# A nanobody against a Xanthomonas nuclear transport factor 2 family protein

A methionine, with its flexible, sulfur-containing side chain, sits on a helix near the N terminus of the target, a nuclear transport factor 2 family protein from Xanthomonas. The binder is a nanobody (VHH) of 120 residues.

Target sequence: MNEKKDAERLMSELLEFAKKMLAQHGEFHPFGAYLSSSEEIVQVGVEGGSAREKVARIEASFRDLAARGGVRVFGIATNIDLAAGDGRVADAIQVFLEHRDGYCADVFFRYELDEGLTILETSAQQGDRRLFALSH

Starting nanobody: QGQLVESGGGLVQPGGSLRLSCADAGSISNTFVMGWYRQAPGKERELVARIYLLGSTDYADFVKGRFTISRDNAKSTLYLQMNSLKPEDTAMYYCAKRSFDSSGGGYDYWGQGTRVTVSA

Computed backbone of the complex, before any changes:
Amino acid sequence: MNEKKDAERLMSELLEFAKKMLAQHGEFHPFGAYLSSSEEIVQVGVEGGSAREKVARIEASFRDLAARGGVRVFGIATNIDLAAGDGRVADAIQVFLEHRDGYCADVFFRYELDEGLTILETSAQQGDRRLFALSH
Amino acid sequence: QGQLVESGGGLVQPGGSLRLSCADAGSISNTFVMGWYRQAPGKERELVARIYLLGSTDYADFVKGRFTISRDNAKSTLYLQMNSLKPEDTAMYYCAKRSFDSSGGGYDYWGQGTRVTVSA
Repeated sequence: MNEKKDAERLMSELLEFAKKMLAQHGEFHPFGAYLSSSEEIVQVGVEGGSAREKVARIEASFRDLAARGGVRVFGIATNIDLAAGDGRVADAIQVFLEHRDGYCADVFFRYELDEGLTILETSAQQGDRRLFALSH
Repeated sequence: QGQLVESGGGLVQPGGSLRLSCADAGSISNTFVMGWYRQAPGKERELVARIYLLGSTDYADFVKGRFTISRDNAKSTLYLQMNSLKPEDTAMYYCAKRSFDSSGGGYDYWGQGTRVTVSA
């Protein structure tokens, strides 16, 4: 229905899984998910390789799925270091979201992991579309 | 908890307008969803409107385009612009939020409420 509603639904699923892995294991490896045209959410992971290599393979798989049709929005979650405005580096969950109809964003969830997981703040910025075919 | 403080309620004639404000002592940038609920005497609390992190909104059917929810992240404030007010809009209006720290459904924090009375 609304591109942002689709994106927020998928983002919530990605975030909940990332939070669970951080709380249980102190880390998580890159993973993806997508919302199908039939309202199903499908999670995608890959084994082996560096974080960058895992993201690249998830993206390749998603480009193939986009070419076949039936996907409304893709999401990819990664665990990153985020530069703070005061020069400090903070841990963050990055969720990349790309909707078939044009919406694209990176959403960042800064966190601390001490005696438990705490999400401190969020931010979003325009993302670079790279999964759905472009006719440019 | 006392982190959310509503204001802007009052007495207004039918057809009038009010703007409700909800100040969040914390930062609303860590908030997944914020919303306005209302409760008239003898009735259950009901959703009026809510707004999510990426800006999508839900409105109750009775709003019918008369109310607009918005937020100002710089001021950590949620707003409800209420136009074309009717006597049936008379209620206590509550602000609520759910942070990203909570899991599951529901709201983590509620304000104390602000009264809106619509009468001739």

All structures and binding outcomes here are computed predictions, and none has been measured. Numbering runs sequentially along each chain and follows no antibody scheme. Each mutant is made from and compared with the reference, the best design so far. The first reference is the starting nanobody, which cannot be placed reliably on the target.

## The CDR2 loop

S56L replaces the binder's small, polar Ser56, whose contacts are unknown, with leucine. Relative to the reference, is this mutant predicted to be a tighter or a looser binder?

Result: Looser. The mutant has no reliable pose either, so contacts cannot explain the decline.

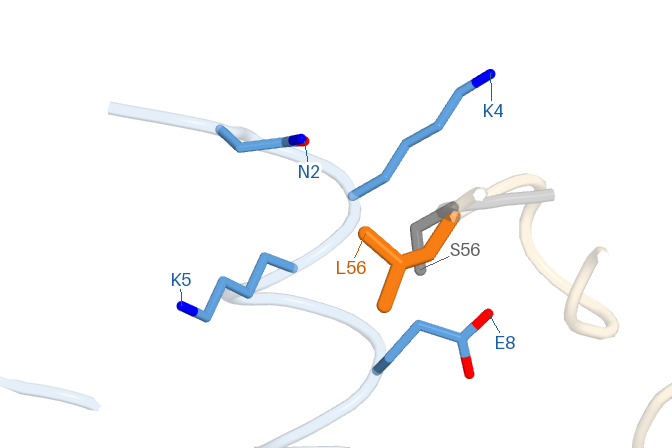
S56L beside target Asn2, Lys4, Lys5 and Glu8, with the old side chain gray, the new one orange and target residues blue. Each close-up shows one of several predicted models, with close polar atoms joined by dashes; the text counts only contacts that most of the models share.

L54F puts an aromatic ring in place of the binder's Leu54, which has no established partners. Which word fits the mutant's predicted binding: stronger or weaker?

Result: Weaker. The placement stays uncertain, and so does the cause.

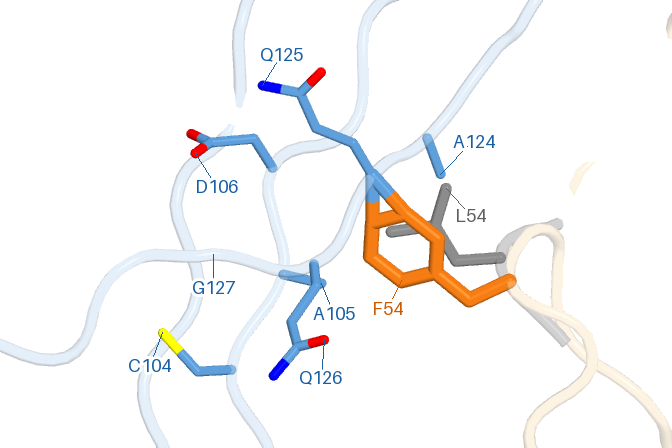
L54F with target Ala105, Asp106, Ala124 and Gln125, the old binder laid onto the new pose.

Y52P exchanges the binder's Tyr52, also without known contacts, for proline. Compared with the reference, has predicted binding improved?

Result: No, it has declined. Proline restricts the backbone and might distort the loop, but there is no dependable pose to show this.

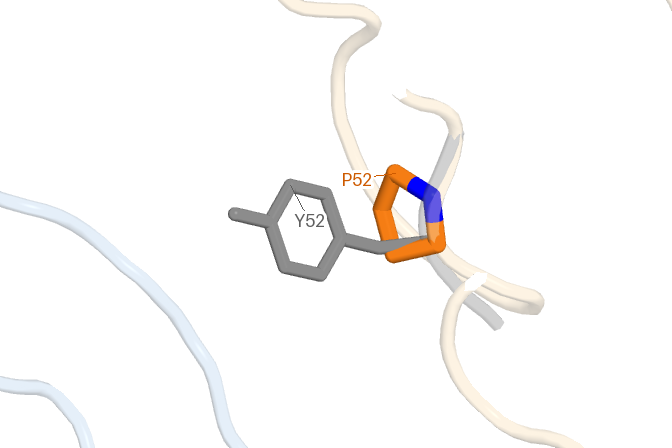
Y52P, with the old binder laid onto the new pose and no target residue near enough to draw.

G55E adds an acidic side chain at the binder's Gly55, whose surroundings are unsettled. What is its effect on predicted affinity?

Result: None is discernible. The pose remains unresolved, and glycine stays.

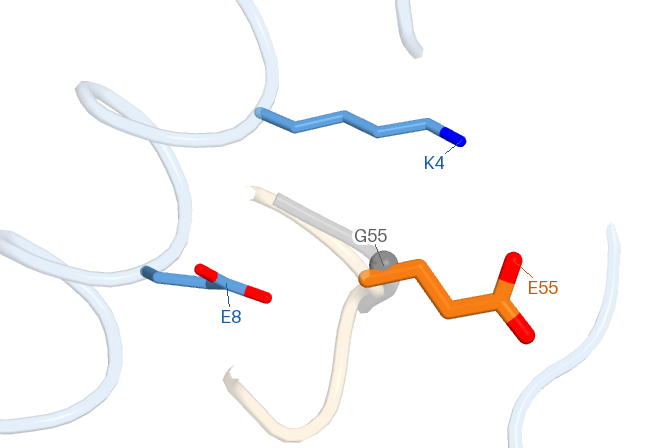
G55E with target Lys4 and Glu8.

Y52M trades the ring of the binder's Tyr52, still unplaced, for a flexible methionine. Does it reduce predicted affinity?

Result: Yes, it reduces it. No trustworthy contacts emerge to say why.

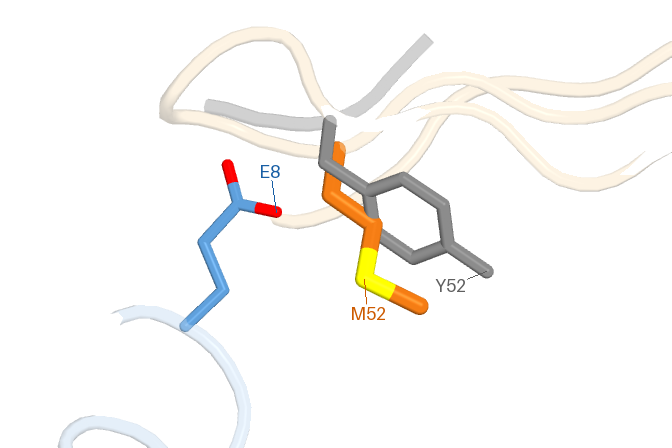
Y52M with target Glu8.

## The CDR3 loop

S103T adds a methyl group to the binder's Ser103, whose partners are unknown. Is this mutant modelled as a tighter or a looser binder?

Result: Neither; predicted affinity about matches the reference. The nanobody still has no clear placement, and serine is retained.

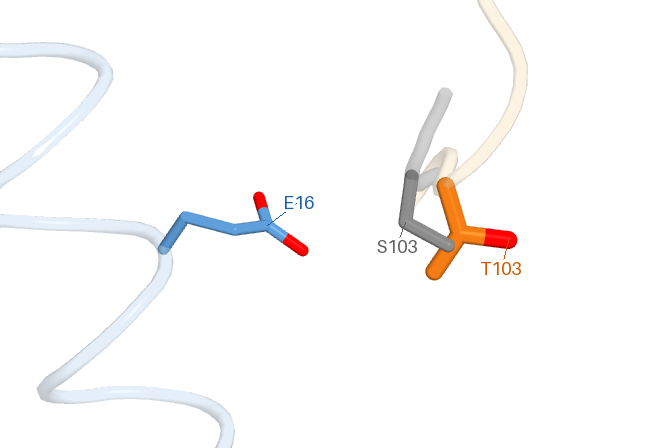
S103T with target Glu16.

S102E puts a negative charge on the binder's neighbouring Ser102, likewise without defined contacts. Is binding expected to be stronger or weaker?

Result: Weaker. Without a credible pose, the loss cannot be traced to any interaction.

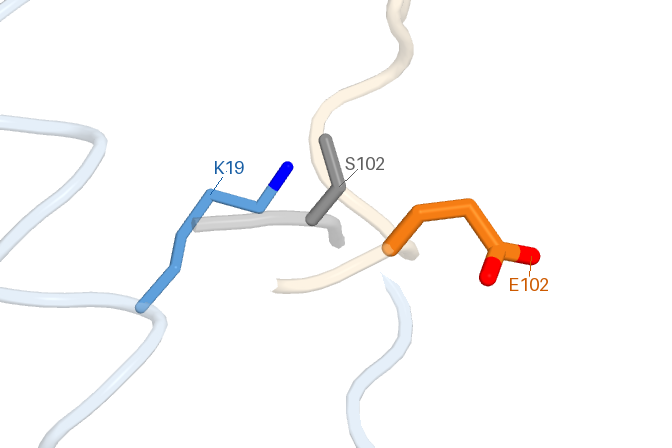
S102E with target Lys19, the old binder laid onto the new pose.

D101N turns the binder's Asp101, which has no assigned contacts, into a neutral amide of similar size. Does predicted binding improve on the reference?

Result: Yes, it improves, and D101N is carried forward. The nanobody now adopts a credible pose, in which Asn101 rests against target Ile119 and hydrogen-bonds to its backbone. An amide can donate as well as accept hydrogen bonds and costs less to bury than a carboxylate, which may help beside this strand.

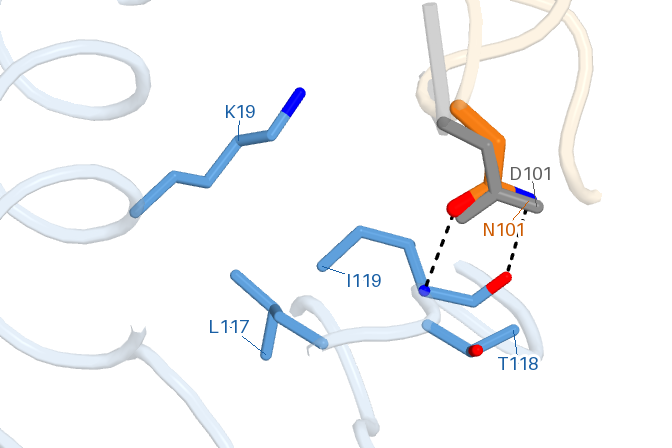
D101N with target Lys19, Leu117, Thr118 and Ile119.

## CDR1 and CDR2 beside the target's helix and strands

V33Y installs tyrosine at the binder's Val33, a CDR1 residue with no consistent target contact. How does it affect computed affinity?

Result: There is no discernible effect, and the reference stands. Tyr33 finds no lasting partner either. Elsewhere, binder Asn30 gains a hydrogen bond to the backbone of target Ile119, and binder Phe32 meets target Ser12, without net benefit.

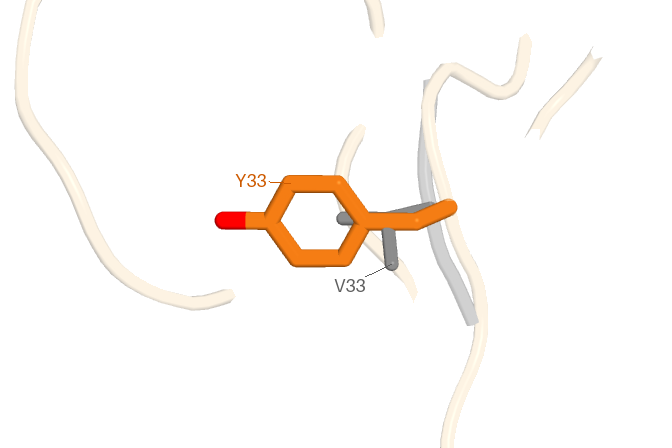
V33Y, with no target residue near enough to draw.

L54F is now made in the Asn101 background. The binder's Leu54 lies against target Ala7, Glu8, Met11 and Tyr103, and its backbone hydrogen-bonds to target Lys4 and Glu8. Does the mutation reduce predicted affinity?

Result: No, it leaves it about as it is, and leucine stays. Phe54 keeps the backbone bonds and adds packing against target Lys4, Leu97 and Val107, but gives up Met11. Binder Phe32 and Phe100 pick up that methionine, while binder Ser29 loses its hydrogen bonds to target Thr122. The gains and losses plausibly cancel.

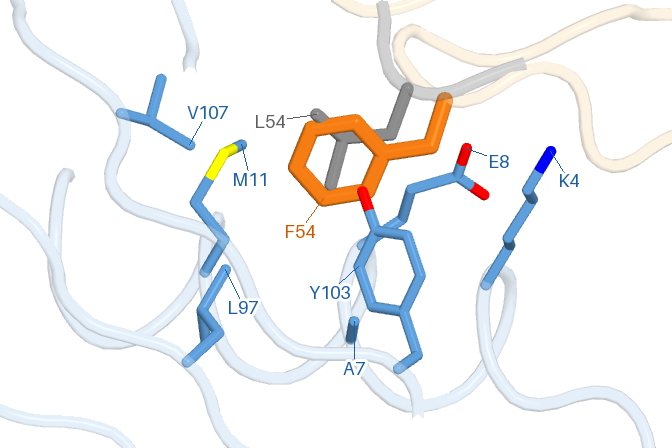
L54F with target Lys4, Ala7, Glu8, Met11, Leu97, Tyr103 and Val107.

Y52R places a positive charge at the binder's Tyr52, which leans on target Glu8. Is the mutant predicted to bind more tightly or more loosely than the reference?

Result: Far more loosely, and the pose becomes unreliable. A salt bridge to target Glu8 might seem attractive, but the same helix also carries Lys4 and Lys5. Repulsion from these is conceivable, though no contacts confirm it.

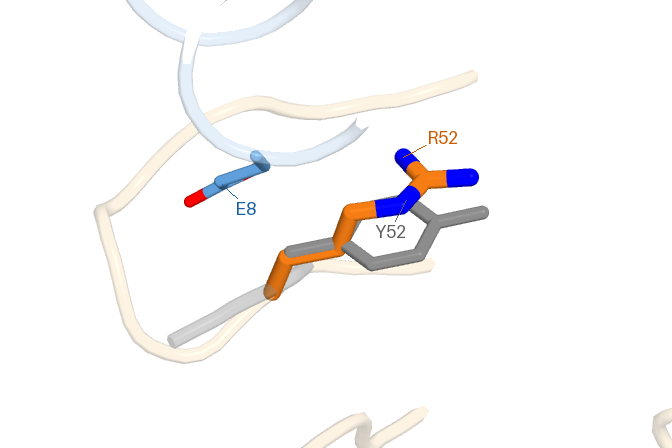
Y52R with target Glu8, the mutant laid onto the earlier design's pose.

L53F enlarges the binder's Leu53, which touches target Met11, to phenylalanine. Which describes the predicted binding: stronger or weaker?

Result: Stronger, and L53F joins D101N in the reference. Phe53 reaches target Val107, Thr122, Ser123 and Ala124, while binder Phe100 takes up contact with target Met11. The broad, nonpolar ring probably covers this strand surface more fully than leucine can.

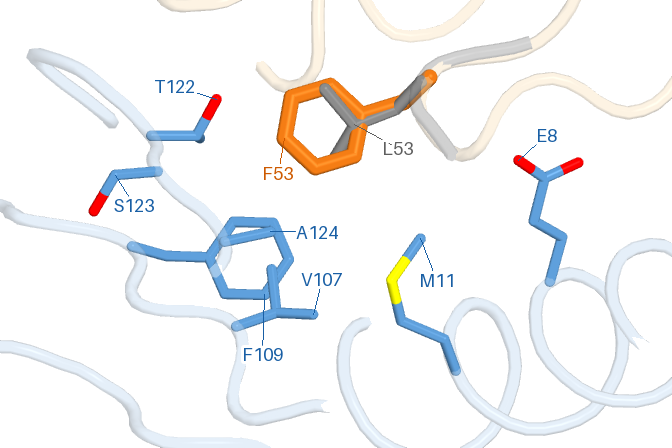
L53F with target Met11, Val107, Phe109, Thr122, Ser123 and Ala124.

Y52G removes the side chain of the binder's Tyr52, which still rests on target Glu8. Has predicted binding improved over the reference?

Result: No, it is on a par, and the reference is unchanged. Gly52 only grazes target Glu8, but the backbones of binder Phe53 and Ser56 now hydrogen-bond to that glutamate, and Phe53 reaches target Met11. In exchange, binder Leu54 loses its bond to target Lys4 and its contact with Met11, and binder Thr57 loses a bond to target Lys5. The tyrosine ring appears dispensable, perhaps because the loop can resettle around glycine.

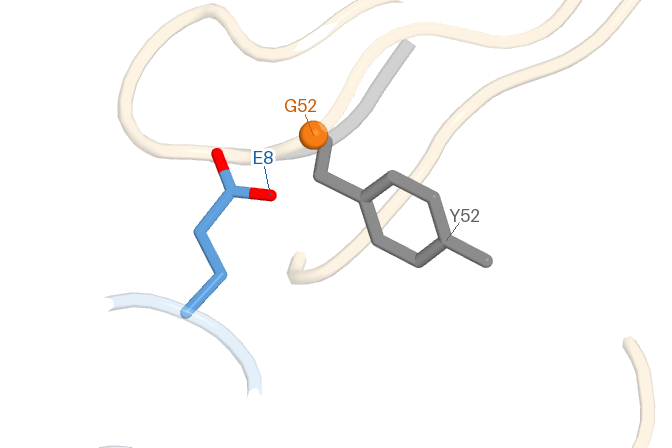
Y52G with target Glu8.

## Across the three binding loops

N30D/Y52F/F53H alters three binder residues. Asn30 brushes target Ile119, Leu120 and Thr122, Tyr52 rests on target Glu8, and Phe53 covers target Val107 and Thr122 through Ala124. What is the effect on predicted affinity?

Result: It decreases sharply, and no dependable pose remains. A more polar ring at 53 or a new charge at 30 could be responsible, but neither can be separated from the other or from the loss of the hydroxyl at 52.

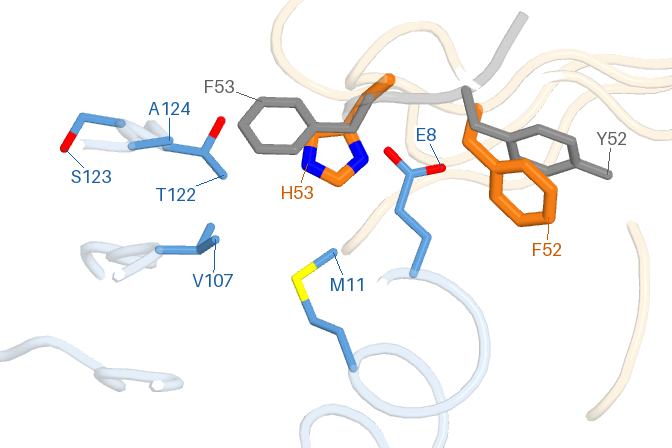
F53H and Y52F with target Glu8, Met11, Val107, Thr122, Ser123 and Ala124.

L54F/N101D/G105S spans CDR2 and CDR3. Binder Leu54 contacts target Lys4, Ala7, Glu8, Met11 and Tyr103, binder Asn101 engages target Ile119, and binder Gly105 has no regular partner. Does the combination reduce predicted affinity?

Result: No, it leaves it about level, and the combination is not kept. Phe54 extends to target Leu97, Ala105 and Val107. Asp101 retains the hydrogen bond to the backbone of target Ile119, although both it and binder Phe100 stop packing against that residue. Ser105 makes no steady contact, and other interactions shift in both directions. Extra packing at 54 may offset the losses in CDR3; in any case, aspartate at 101 is tolerated in this setting.

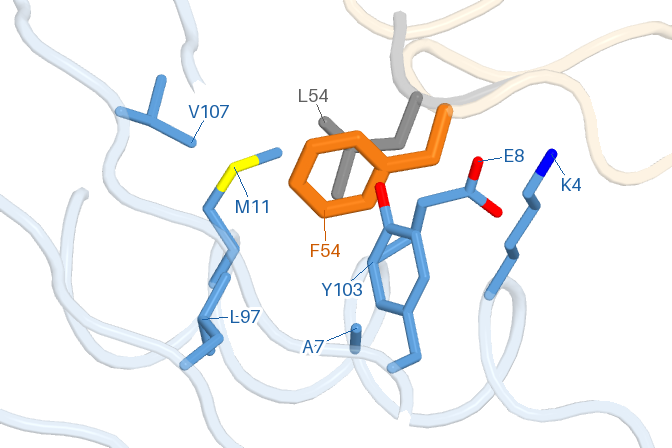
L54F with target Lys4, Ala7, Glu8, Met11, Leu97, Tyr103 and Val107.

V33S/L54F/N101D again changes binder Leu54, on the target helix, and binder Asn101, at target Ile119. It also replaces binder Val33, which has no stable target contact. Is this mutant predicted to be a tighter or a looser binder?

Result: Much looser, with no reliable placement. It differs from the previous mutant only in having serine at 33 and glycine at 105. One or both positions therefore seem to matter indirectly, perhaps by shaping the loops.

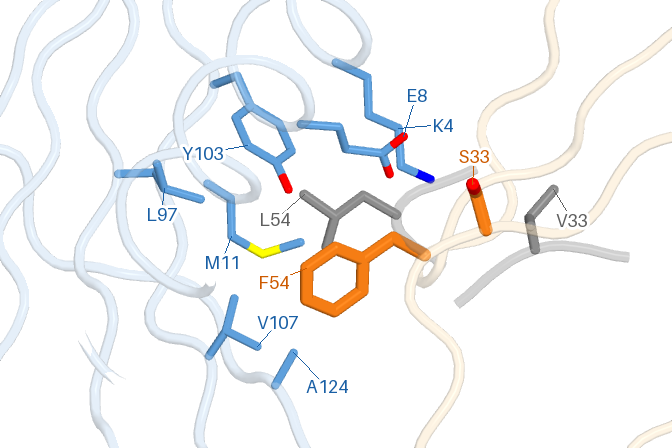
L54F and V33S with target Lys4, Glu8, Met11, Leu97, Tyr103, Val107 and Ala124.

V33Y/Y52G/G105S changes binder Tyr52, which lies against target Glu8, along with binder Val33 and Gly105, neither of which consistently touches the target. Is modelled binding stronger or weaker?

Result: Stronger, and all three mutations enter the reference. Tyr33 and Ser105 make no steady target contact, and Gly52 only skims target Glu8. The backbones of binder Phe53 and Ser56 gain hydrogen bonds to that glutamate, while binder Leu54 loses its bond to target Lys4. These shifts also occur with Y52G alone, so they do not explain the gain. The combination may support the loops better, but no single mutation can take the credit.

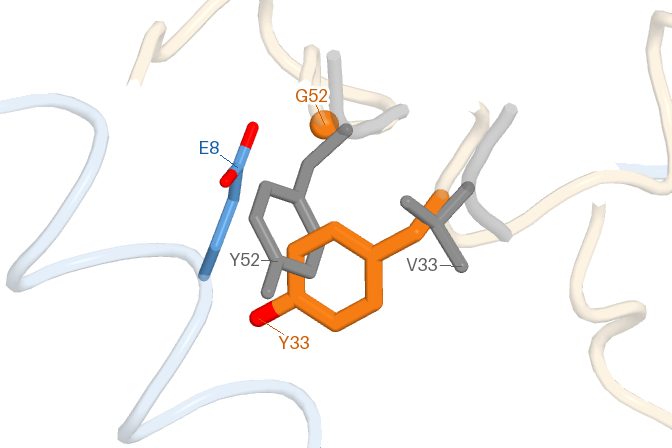
Y52G and V33Y with target Glu8.

F53Q substitutes glutamine for the binder's Phe53, which now lies against target Met11, Val107, Thr122 and Ser123 and bonds through its backbone to target Glu8. Compared with the reference, has predicted binding improved?

Result: No, it has declined steeply, and phenylalanine stays. Gln53 keeps the contacts with target Glu8 and Met11 and hydrogen-bonds to Thr122, but no longer packs against the strands. Binder Phe32 and Phe100 both lose target Met11, with Phe32 gaining Leu15. A new hydrogen bond apparently cannot repay the loss of this nonpolar packing.

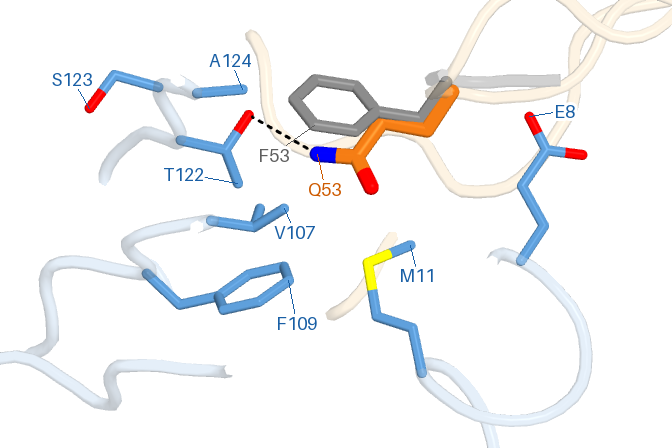
F53Q with target Glu8, Met11, Val107, Phe109, Thr122 and Ser123.

## The whole interface

The best design overall is V33Y/Y52G/L53F/D101N/G105S. It is predicted to bind far better than the starting nanobody, and its interface is modelled with moderate confidence.

Final sequence: QGQLVESGGGLVQPGGSLRLSCADAGSISNTFYMGWYRQAPGKERELVARIGFLGSTDYADFVKGRFTISRDNAKSTLYLQMNSLKPEDTAMYYCAKRSFNSSGSGYDYWGQGTRVTVSA

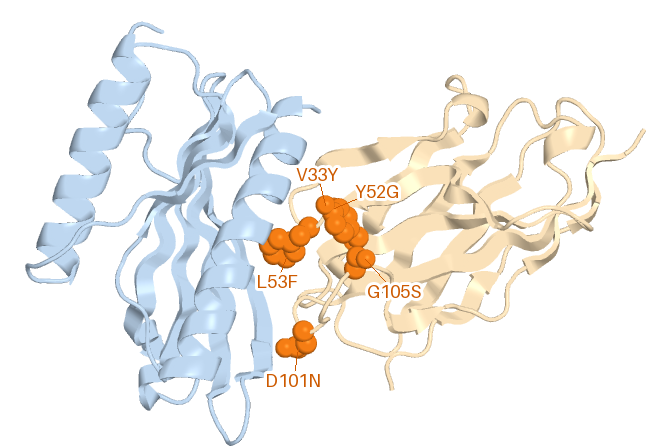
The whole final complex, with the target pale blue, the binder pale orange and the side chains that differ from the start shown as orange spheres.

The predictions favor a nonpolar cluster around target Met11, supplied by binder Phe32, Phe53, Leu54 and Phe100. The evidence is clearest at binder position 53, where phenylalanine spans helix and strands and outperforms both leucine and glutamine. At 54, leucine suffices, and a larger ring brings no predicted gain. Phe32 and Phe100 are never mutated, so their roles rest on modelled contacts alone, which for Phe100 extend to target Leu15, Lys19, Phe109, Ile119 and Thr122.

Hydrogen bonds flank this cluster. On the helix, target Glu8 engages the binder's backbone from 53 through 56, as well as the Ser56 side chain. On the strand side, binder Asn30 and Asn101 bond to the backbone of target Ile119, and the backbone of binder Ser29 bonds to target Thr122. A neutral amide is favored at 101, although aspartate is tolerated in one combination. Binder Tyr33, Gly52 and Ser105 are favored as a set, despite making little direct contact.

In the binder, the predictions argue against proline, methionine or arginine at 52 and, on the less certain evidence of unplaced designs, against leucine at 56 or glutamate at 102. They also strongly disfavor trading the nonpolar ring at 53 for a polar side chain such as glutamine.